# Reading a Two-Helix Binder, One Mutation at a Time

The target is a DUF402 domain-containing protein from Actinomycetes; the sequence shown may be one domain of it.

Target sequence: MSEQVNVLARVVRWRRTGARTFAFAARVDGTWWVLRLNDFPHHPLYTLFVDRHVVGDVEDVSSRAPAWDLDAAERPSLTDEQRDEVLALTRGLEPYGSEVGRPCEGDWCSCAGDRM

Starting binder sequence: SKEEKKEILRELRSILLELKKVWERLEKIASILRKMGENEEAKEVEEIRKELRSIIKRIIEIILKLSN

A model of the two together, with the target as the first chain:
């Protein structure tokens, strides 16, 4: 059973972290769910982490995870303490691919190859 | 209104997905052109892809601001 299918159906109350890369987080079942905003279109728009574990990439959130309601017009921010917890958990995971030991560096991703 | 903003965000995200498809098709075309030896045209297609990436990033900025 795909873990991604189970998480996509879950109602999640996402909060803003104030960070650009790990932009949304939620406390779910005693863990932190965090969305990393990737360098789209080179990479899928978001990657879901549960604590430090990668779950999967999510590109079409509105269609694939409507229960997440990421299109909500207003959403609360994390407290300063919660933001610090989330940022500590996600340290070093900012580049796409870091979760599998192959981080992309800079704006021009080397993992996309030479498109020339 | 909240409902109007929500629908705008939904549309912008849908637009991002369509733009990525165009971006990928242009990548394939540039690759084919290079294999054919049409290097000047392949370069022009890659420049268009760079402009498209910039447009995509601007749309993402709008989405982020509206999601605030």
């Amino acid at each position: 059973m795909s873990e991604q299918v189970n998480v996509l159906a879950r109602v999640v109350r996402w909060r803003r972290t104030g960070a650009r890369t790990f932009a949304f987080a939620a406390r779910v079942d005693g863990t932190w769910w965090v969305l990393r905003l990737n360098d789209f279109p080179h990479h899928p728009l978001y990657t879901l982490f549960v604590d430090r574990h990668v779950v999967g990439d999510v590109e079409d959130v509105s269609s694939r995870a409507p229960a997440w309601d990421l299109d909500a017009a207003e959403r609360p921010s994390l407290t300063d303490e919660q933001r610090d917890e989330v940022l500590a958990l996600t340290r070093g995971l900012e580049p796409y691919g870091s979760e599998v030991g192959r981080p992309c560096e800079g704006d021009w991703c080397s993992c996309a190859g030479d498109r020339m | 209104s909240k409902e109007e903003k929500k629908e705008i965000l939904r549309e912008l995200r849908s637009i991002l997905l369509e733009l990525k498809k165009v971006w990928e098709r242009l990548e394939k075309i540039a690759s084919i052109l290079r294999k054919m030896g049409e290097n000047e045209e392949a370069k022009e297609v890659e420049e268009i892809r760079k402009e498209l990436r910039s447009i995509i990033k601007r749309i993402i900025e709008i989405i982020l601001k509206l999601s605030n």

Every structure and every effect described here is computed, scored at the interface of a predicted complex, and none of it has been confirmed by experiment.

## 1. Glu46Arg + Arg53His

Both mutations fall on the binder's second helix. In the starting design, which is the first current lead, Glu46 rests against the target's Met116. Arg53 forms a salt bridge with the target's Asp39, and it both hydrogen-bonds to and packs against His42.

The predicted outcome of Glu46Arg + Arg53His for engagement of the target is no real change, so the current lead stays. Arg46 has no lasting contact with the target. His53 keeps a hydrogen bond to Asp39 and packs on Pro41 and His42. Histidine is smaller than arginine but still polar, which may be why it can stand in here.

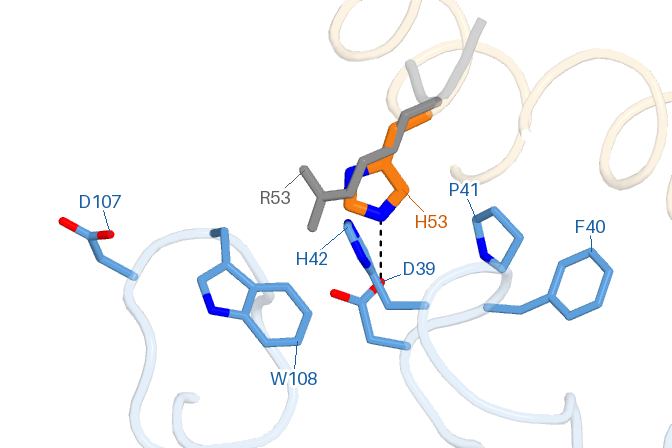
Close-up of Arg53His, with the old side chain in gray, the new one in orange and target residues including Asp39, Pro41 and His42 in blue. In every panel, a dashed line is a polar contact in that particular model; the discussion ignores those that don't recur across predictions.

## 2. Lys20Phe + Glu27Trp

These two mutations are on the first helix. Lys20 forms a salt bridge with the target's Glu59 and lies against Phe40 and Pro41. Glu27 has no steady partner on the target.

Binding was evaluated for Lys20Phe + Glu27Trp, which is predicted to hurt it badly. The current lead is unchanged. The model does not settle on a reliable placement for either new side chain, so there are no new contacts to interpret. Phe20 cannot replace the positive charge that faced Glu59, a plausible part of the loss, but the pair does not show how much each mutation contributes.

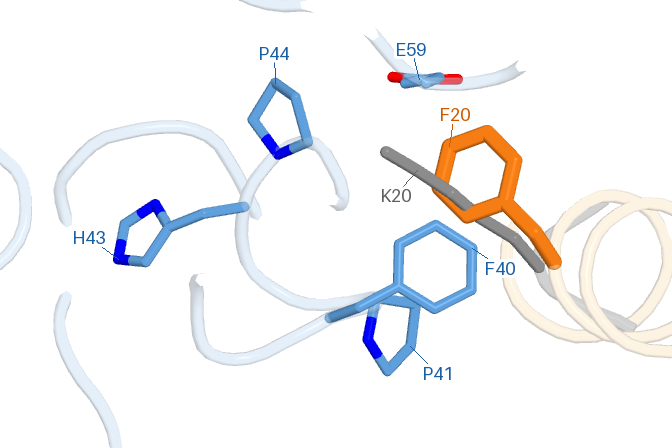
Close-up of Lys20Phe beside target residues Phe40, Pro41 and Glu59.

## 3. Lys50Arg

Lys50 is on the second helix and has no steady contact with the target in the current lead. The mutation keeps the positive charge and changes the group that carries it.

Lys50Arg makes predicted binding no different, and the current lead stands. Arg50 doesn't reach the target either. A few hydrogen bonds appear elsewhere: binder Arg53 to the backbone of the target's Trp108, binder Lys57 to Ser110, and the backbone of binder Ser67 to Arg16. They bring no predicted gain. A position without a partner probably has little to lose from a swap that preserves charge.

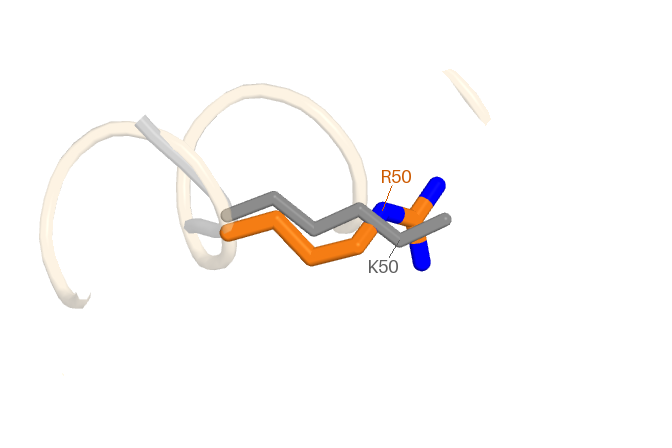
Close-up of Lys50Arg, where no target residue is near enough to be drawn.

## 4. Arg53Lys

This design returns to position 53 with a different replacement. In the current lead, Arg53 pairs with the target's Asp39 and both hydrogen-bonds to and packs on His42. Lysine is also positively charged.

The predicted outcome of Arg53Lys for engagement of the target is again no real change, and the current lead is kept. Lys53 reproduces all of the contacts listed for Arg53. The likely reason is simple: Asp39 is negative, and either long, positive side chain can answer it.

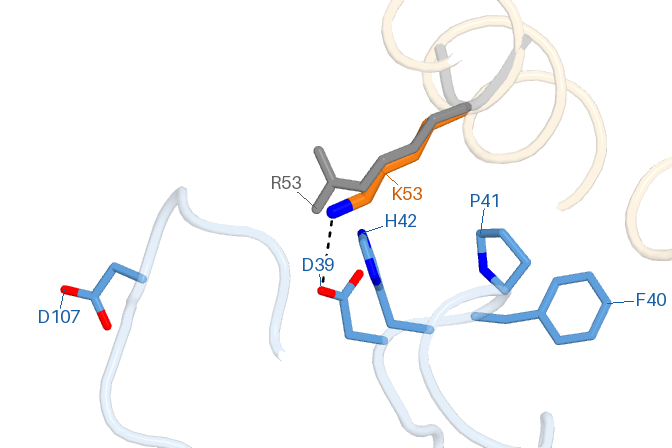
Close-up of Arg53Lys near target residues Asp39, Pro41 and His42.

## 5. Leu9Ile

Leu9 is on the first helix, where it packs on the target's Asp71. Isoleucine has the same number of carbons and is similarly greasy, but it branches closer to the backbone.

Binding was evaluated for Leu9Ile, which is predicted to help it. This design becomes the current lead. Ile9 still packs on Asp71 and now also touches Ala73. Around it, binder Lys5 gains a salt bridge with Glu74, Lys6 packs on Ala72, and Arg13 packs on Leu70. Since size and greasiness hardly change, the gain probably comes from a better fit of shape.

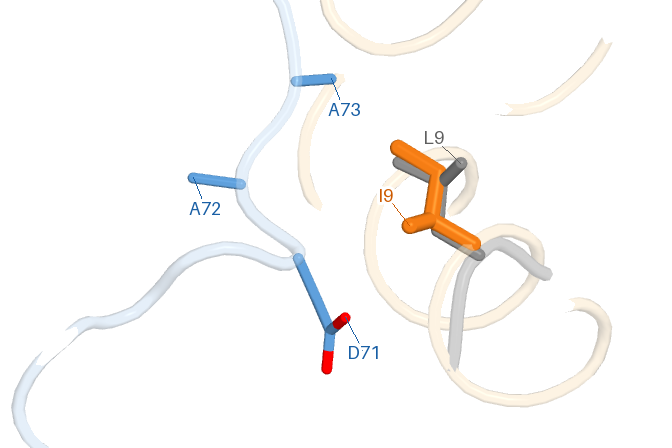
Close-up of Leu9Ile against target residues Asp71, Ala72 and Ala73.

## 6. Lys57His

Lys57 is on the second helix, where it forms a salt bridge with the target's Asp39. Histidine is shorter and carries less positive charge at neutral pH, but it can still form hydrogen bonds.

Lys57His makes predicted binding no different, so the current lead, with Ile9, remains in place. His57 hydrogen-bonds to Asp39 and to the backbone of Phe40. Nearby, binder Arg53 shifts its packing from His42 to Pro41, Lys50 packs on Trp108, and Leu64 reaches Phe24. The new hydrogen bonds may make up for the lost salt bridge.

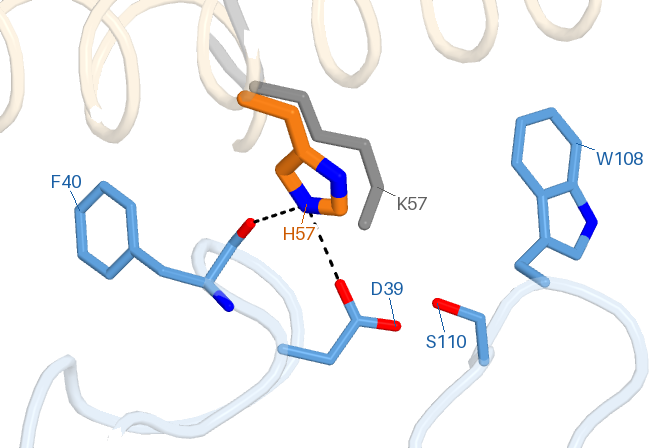
Close-up of Lys57His with target residues Asp39, Phe40, Trp108 and Ser110.

## 7. Lys5Arg + Arg10Gln

Both positions are on the first helix. In the current lead, Lys5 packs on the target's Ala73 and forms a salt bridge with Glu74, while Arg10 packs on Asp71. The first mutation keeps a positive charge, and the second removes one.

The predicted outcome of Lys5Arg + Arg10Gln for engagement of the target is a loss, and the current lead stays. Arg5 and Gln10 keep the contacts of the residues they replace. The visible losses are at their neighbors: binder Arg13 gives up its hydrogen bonds to Tyr46 and to the backbone of Leu70, and Lys6 leaves Ala72. Less positive charge beside Asp71 may matter, but the two mutations cannot be separated.

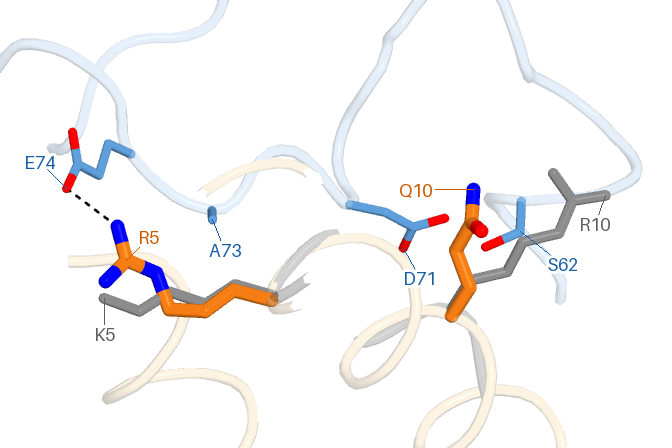
Close-up of Lys5Arg and Arg10Gln near target residues Asp71, Ala73 and Glu74.

## 8. Ile56Val

Ile56 is on the second helix and packs on the target's Phe40 and Pro41. Valine is also greasy, but smaller by one carbon.

Binding was evaluated for Ile56Val, which is predicted neither to help nor to hurt it. The current lead is unchanged. Val56 still packs on both Phe40 and Pro41. The spot appears to need a greasy side chain, and valine seems large enough to serve.

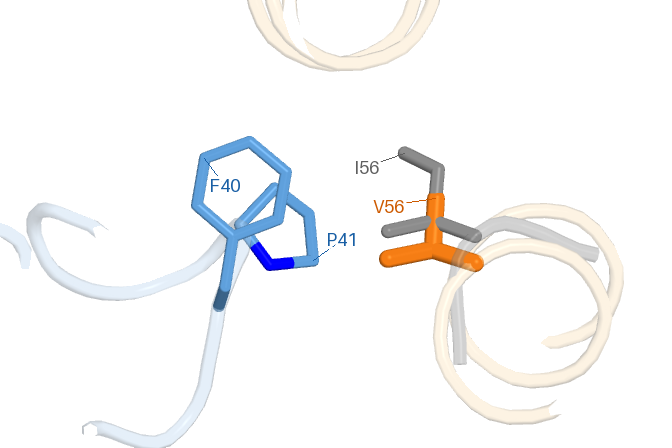
Close-up of Ile56Val against target residues Phe40 and Pro41.

## 9. Arg13Met + Glu61Tyr

This design changes one residue on each helix. Arg13, on the first, has a salt bridge with the target's Asp71, hydrogen bonds to Tyr46 and to the backbone of Leu70, and packing on Leu70. Glu61, on the second, has a salt bridge with Arg20.

Arg13Met + Glu61Tyr makes predicted binding much weaker, and the current lead stays. Met13 packs on Val61 and Ser62 instead, and Tyr61 finds no steady partner. Binder Arg10 picks up a salt bridge with Asp71, but Lys5 and Lys6 lose theirs with Glu74 and Asp69. Two charged residues have been replaced by uncharged ones, which likely explains some of the loss, though not which mutation costs more.

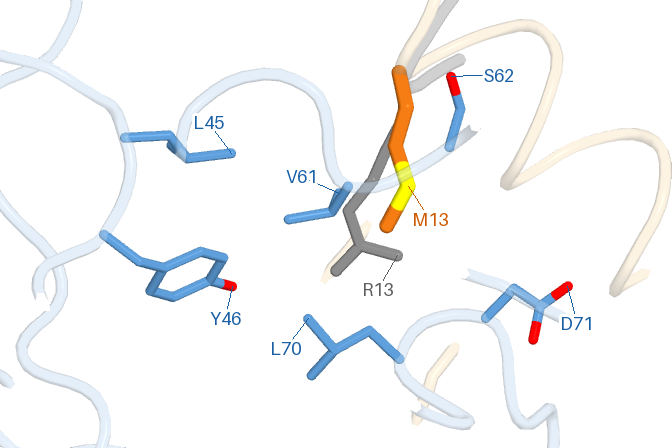
Close-up of Arg13Met near target residues Tyr46, Val61, Ser62, Leu70 and Asp71.

## 10. Lys2Arg + Ser67Glu

These mutations lie near opposite ends of the binder chain. Lys2, on the first helix, packs on the target's Glu74. Ser67, late in the second helix, meets Glu74 and Arg75 through backbone-to-backbone hydrogen bonds.

The predicted outcome of Lys2Arg + Ser67Glu for engagement of the target is a large loss, so the current lead remains. Arg2 does form a salt bridge with Glu74. Glu67 has only marginal contact with its surroundings, and the backbone hydrogen bonds at that position are gone. So are the Lys5 salt bridge with Glu74 and the Arg13 hydrogen bond to Tyr46. Losing the backbone pairing is a plausible cause, but the pair leaves this unproven.

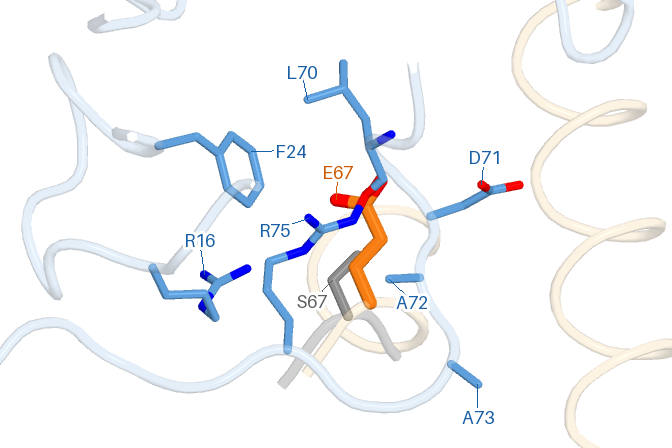
Close-up of Ser67Glu among target residues including Arg16, Asp71 and Arg75.

## 11. Arg13Phe

Here position 13 changes alone. As before, Arg13 in the current lead forms a salt bridge with the target's Asp71, hydrogen-bonds to Tyr46 and to the backbone of Leu70, and packs on Leu70.

Binding was evaluated for Arg13Phe, which is predicted to hurt it. The current lead stands. Phe13 packs on Leu45, Val61 and Leu70, a fair amount of greasy contact. Binder Lys2 and Arg10 gain salt bridges with Glu74 and Asp71, while Lys5 and Lys6 lose theirs with Glu74 and Asp69. The likely reason is that phenylalanine has no charge to offer Asp71, and the added packing doesn't make up for it.

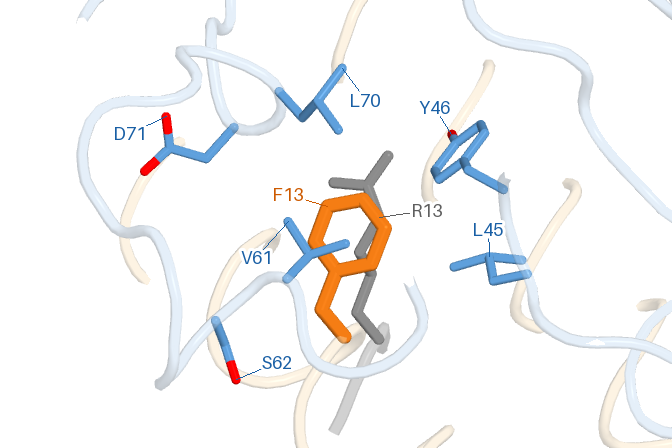
Close-up of Arg13Phe near target residues Leu45, Val61, Leu70 and Asp71.

## 12. Leu16Tyr

Leu16 is on the first helix and packs on the target's Phe40. Tyrosine is larger, aromatic and partly polar.

Leu16Tyr makes predicted binding much weaker, and the current lead is kept. Tyr16 still packs on Phe40 and adds Leu45, so its own contacts look better than before. Elsewhere, binder Lys5 loses its salt bridge with Glu74, Ile9 leaves Ala73, and Lys6 leaves Ala72. A bulkier side chain may push the first helix out of its preferred fit, though the contacts alone don't account for so large a drop.

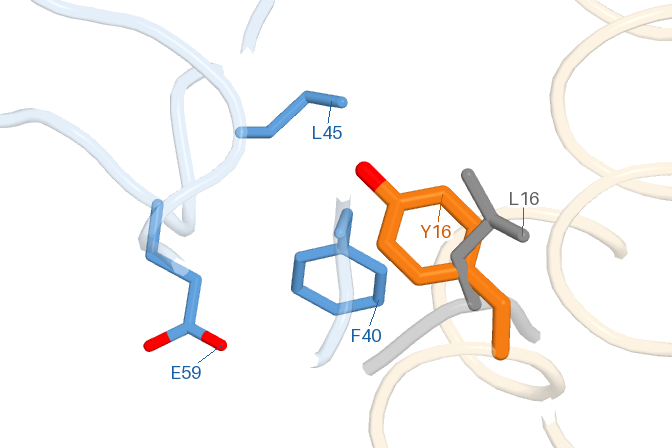
Close-up of Leu16Tyr against target residues Phe40 and Leu45.

## 13. Lys6Arg + Lys57Gln

One mutation is on each helix. Lys6 forms a salt bridge with the target's Asp69 and packs on Asp71 and Ala72. Lys57 forms a salt bridge with Asp39. Arginine keeps the charge at position 6, while glutamine removes it at position 57.

The predicted outcome of Lys6Arg + Lys57Gln for engagement of the target is an improvement, and this design becomes the current lead. Arg6 keeps all of Lys6's contacts. Gln57 trades the salt bridge for hydrogen bonds to Arg20 and to the backbone of Phe40. Binder Arg10 also gains a salt bridge with Asp71. An uncharged side chain may suit the neighborhood of the positive Arg20 better than lysine does, but the gain belongs to the pair.

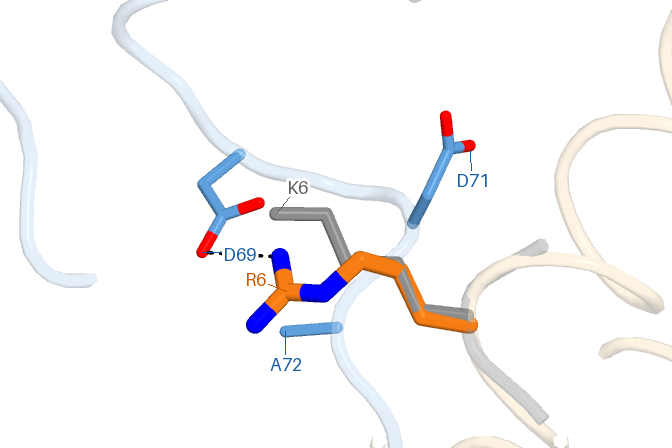
Close-up of Lys6Arg beside target residues Asp69, Asp71 and Ala72.

## 14. Ile60Phe + Leu64Thr

Both positions are on the second helix. In the current lead, Ile60 packs on the target's Leu37 and Phe40, and Leu64 packs on Arg20 and Leu37.

Binding was evaluated for Ile60Phe + Leu64Thr, which is predicted to hurt it badly. The current lead remains. Phe60 keeps Phe40 but exchanges Leu37 for Leu45, and Thr64 has no steady contact. Leu37 is thus left without either of its greasy partners, a likely contributor. Which mutation does more harm is unknown.

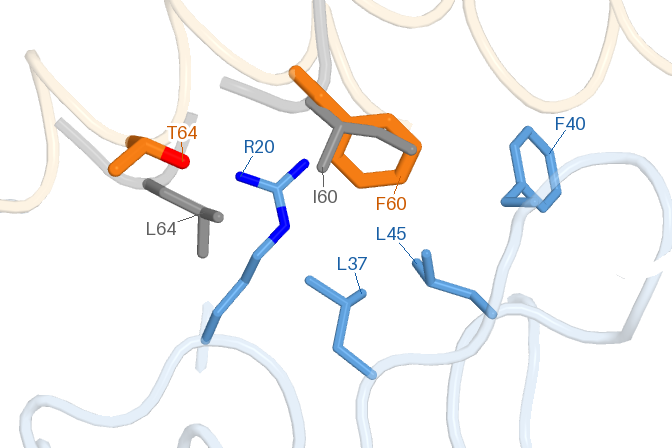
Close-up of Ile60Phe and Leu64Thr near target residues Arg20, Leu37, Phe40 and Leu45.

## 15. Leu17Gln

Leu17 is on the first helix, packing on the target's Glu59 and Asp60. Glutamine is similar in length but polar.

Leu17Gln makes predicted binding weaker, so the current lead stays. Gln17 still packs on Asp60 but no longer on Glu59. Binder Arg13 also loses its hydrogen bond to Tyr46, and Leu64 leaves Leu37. Even beside two acidic residues, a greasy side chain seems to serve better here than a neutral polar one.

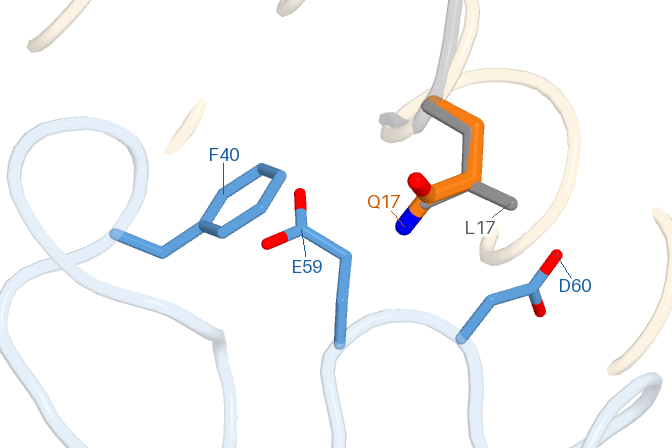
Close-up of Leu17Gln near target residues Glu59 and Asp60.

## 16. Asn68Thr

Asn68 is the binder's last residue, in a short loop after the second helix. It hydrogen-bonds to the target's Arg16 and packs on it.

The predicted outcome of Asn68Thr for engagement of the target is no real change, and the current lead is kept. Thr68 still packs on Arg16, without the hydrogen bond. That bond probably contributes little at this end of the chain.

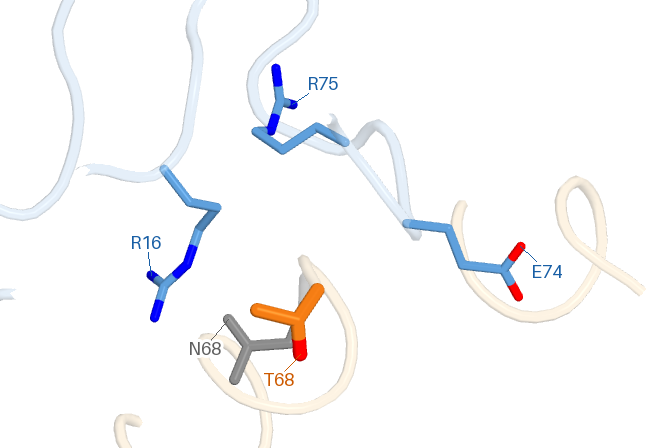
Close-up of Asn68Thr beside target residue Arg16.

## 17. Lys20Thr

Position 20 returns, this time alone. Lys20 forms a salt bridge with the target's Glu59 and packs on Glu59, Phe40 and Pro41. Threonine is short and uncharged.

Binding was evaluated for Lys20Thr, which is predicted to hurt it badly. The current lead stands. Thr20 touches only Phe40. Farther along the helix, binder Leu16 leaves Phe40, and Arg13 loses its contacts with Tyr46 and Leu70. The likely reason is that threonine has neither the charge to pair with Glu59 nor the length to cover Pro41.

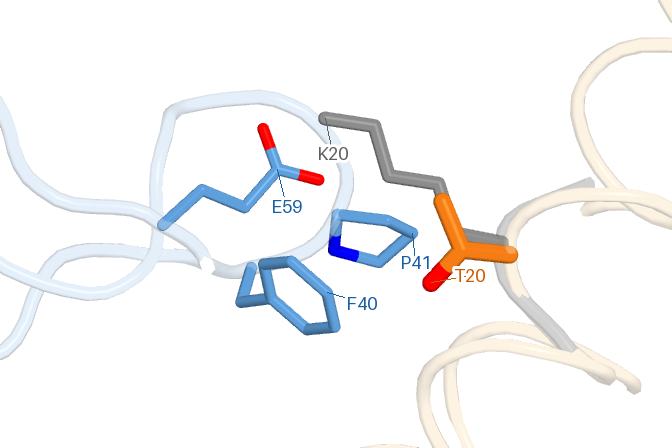
Close-up of Lys20Thr near target residues Phe40, Pro41 and Glu59.

## 18. Ile9Leu + Leu17Met

Both mutations are on the first helix. The first restores the starting design's leucine at position 9, where Ile9 packs on the target's Asp71 and Ala73. The second replaces Leu17, which packs on Glu59 and Asp60, with the more flexible methionine.

Ile9Leu + Leu17Met makes predicted binding weaker, and the current lead holds. Leu9 keeps both of Ile9's contacts, and Met17 even adds Phe40. However, binder Lys5 loses its salt bridge with Glu74, and the backbone hydrogen bonds from Leu66 and Ser67 to Glu74 disappear. The result agrees with the earlier preference for isoleucine at position 9, but the share due to Met17 is unknown.

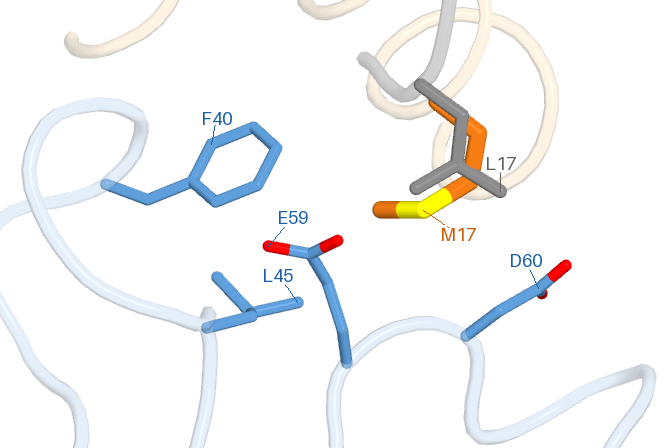
Close-up of Leu17Met near target residues Phe40, Glu59 and Asp60.

## The final design

The best design overall is the one carrying Lys6Arg, Leu9Ile and Lys57Gln. It is predicted to bind far better than the starting design, with a confidently modelled interface.

Final binder sequence: SKEEKREIIRELRSILLELKKVWERLEKIASILRKMGENEEAKEVEEIRKELRSIIQRIIEIILKLSN

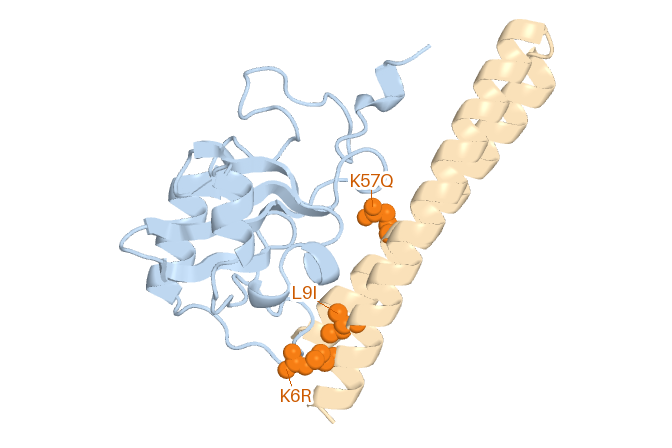
The whole final complex, with the target in pale blue, the binder in pale orange, and the side chains that differ from the start as orange spheres.

## What this target wants from a binder

The predictions favor a first helix that brings positive charge to the target's acidic loops. Lys20, facing Glu59, and Arg13, facing Asp71, are the clearest cases: each is predicted to lose binding when replaced alone by an uncharged residue, and greasy contact doesn't rescue position 13. Lys5 and Arg6 offer the same chemistry to Glu74 and Asp69. Arg10 probably does so for Asp71, though it was changed only alongside Lys5.

Between those charges, the helix favors greasy side chains of the right shape. Isoleucine is preferred at position 9, and leucine at positions 16 and 17. Tyrosine at 16 and glutamine at 17 are both predicted to cost binding.

The second helix supplies a greasy strip over Phe40, Pro41 and Leu37. Position 56 accepts isoleucine or valine. Ile60 and Leu64 look worth keeping, although they were only tested together. Position 53 tolerates arginine or lysine, and histidine did no harm in a pair. Position 57 works with side chains that can hydrogen-bond, and glutamine there is part of the best design. Positions 50 and 68 appear forgiving.

What the predictions advise against is removing charge opposite Glu59 or Asp71, adding bulk at position 16, or judging a mutation only by its own new contacts. Several designs gain packing at the mutated position and are still predicted to bind worse.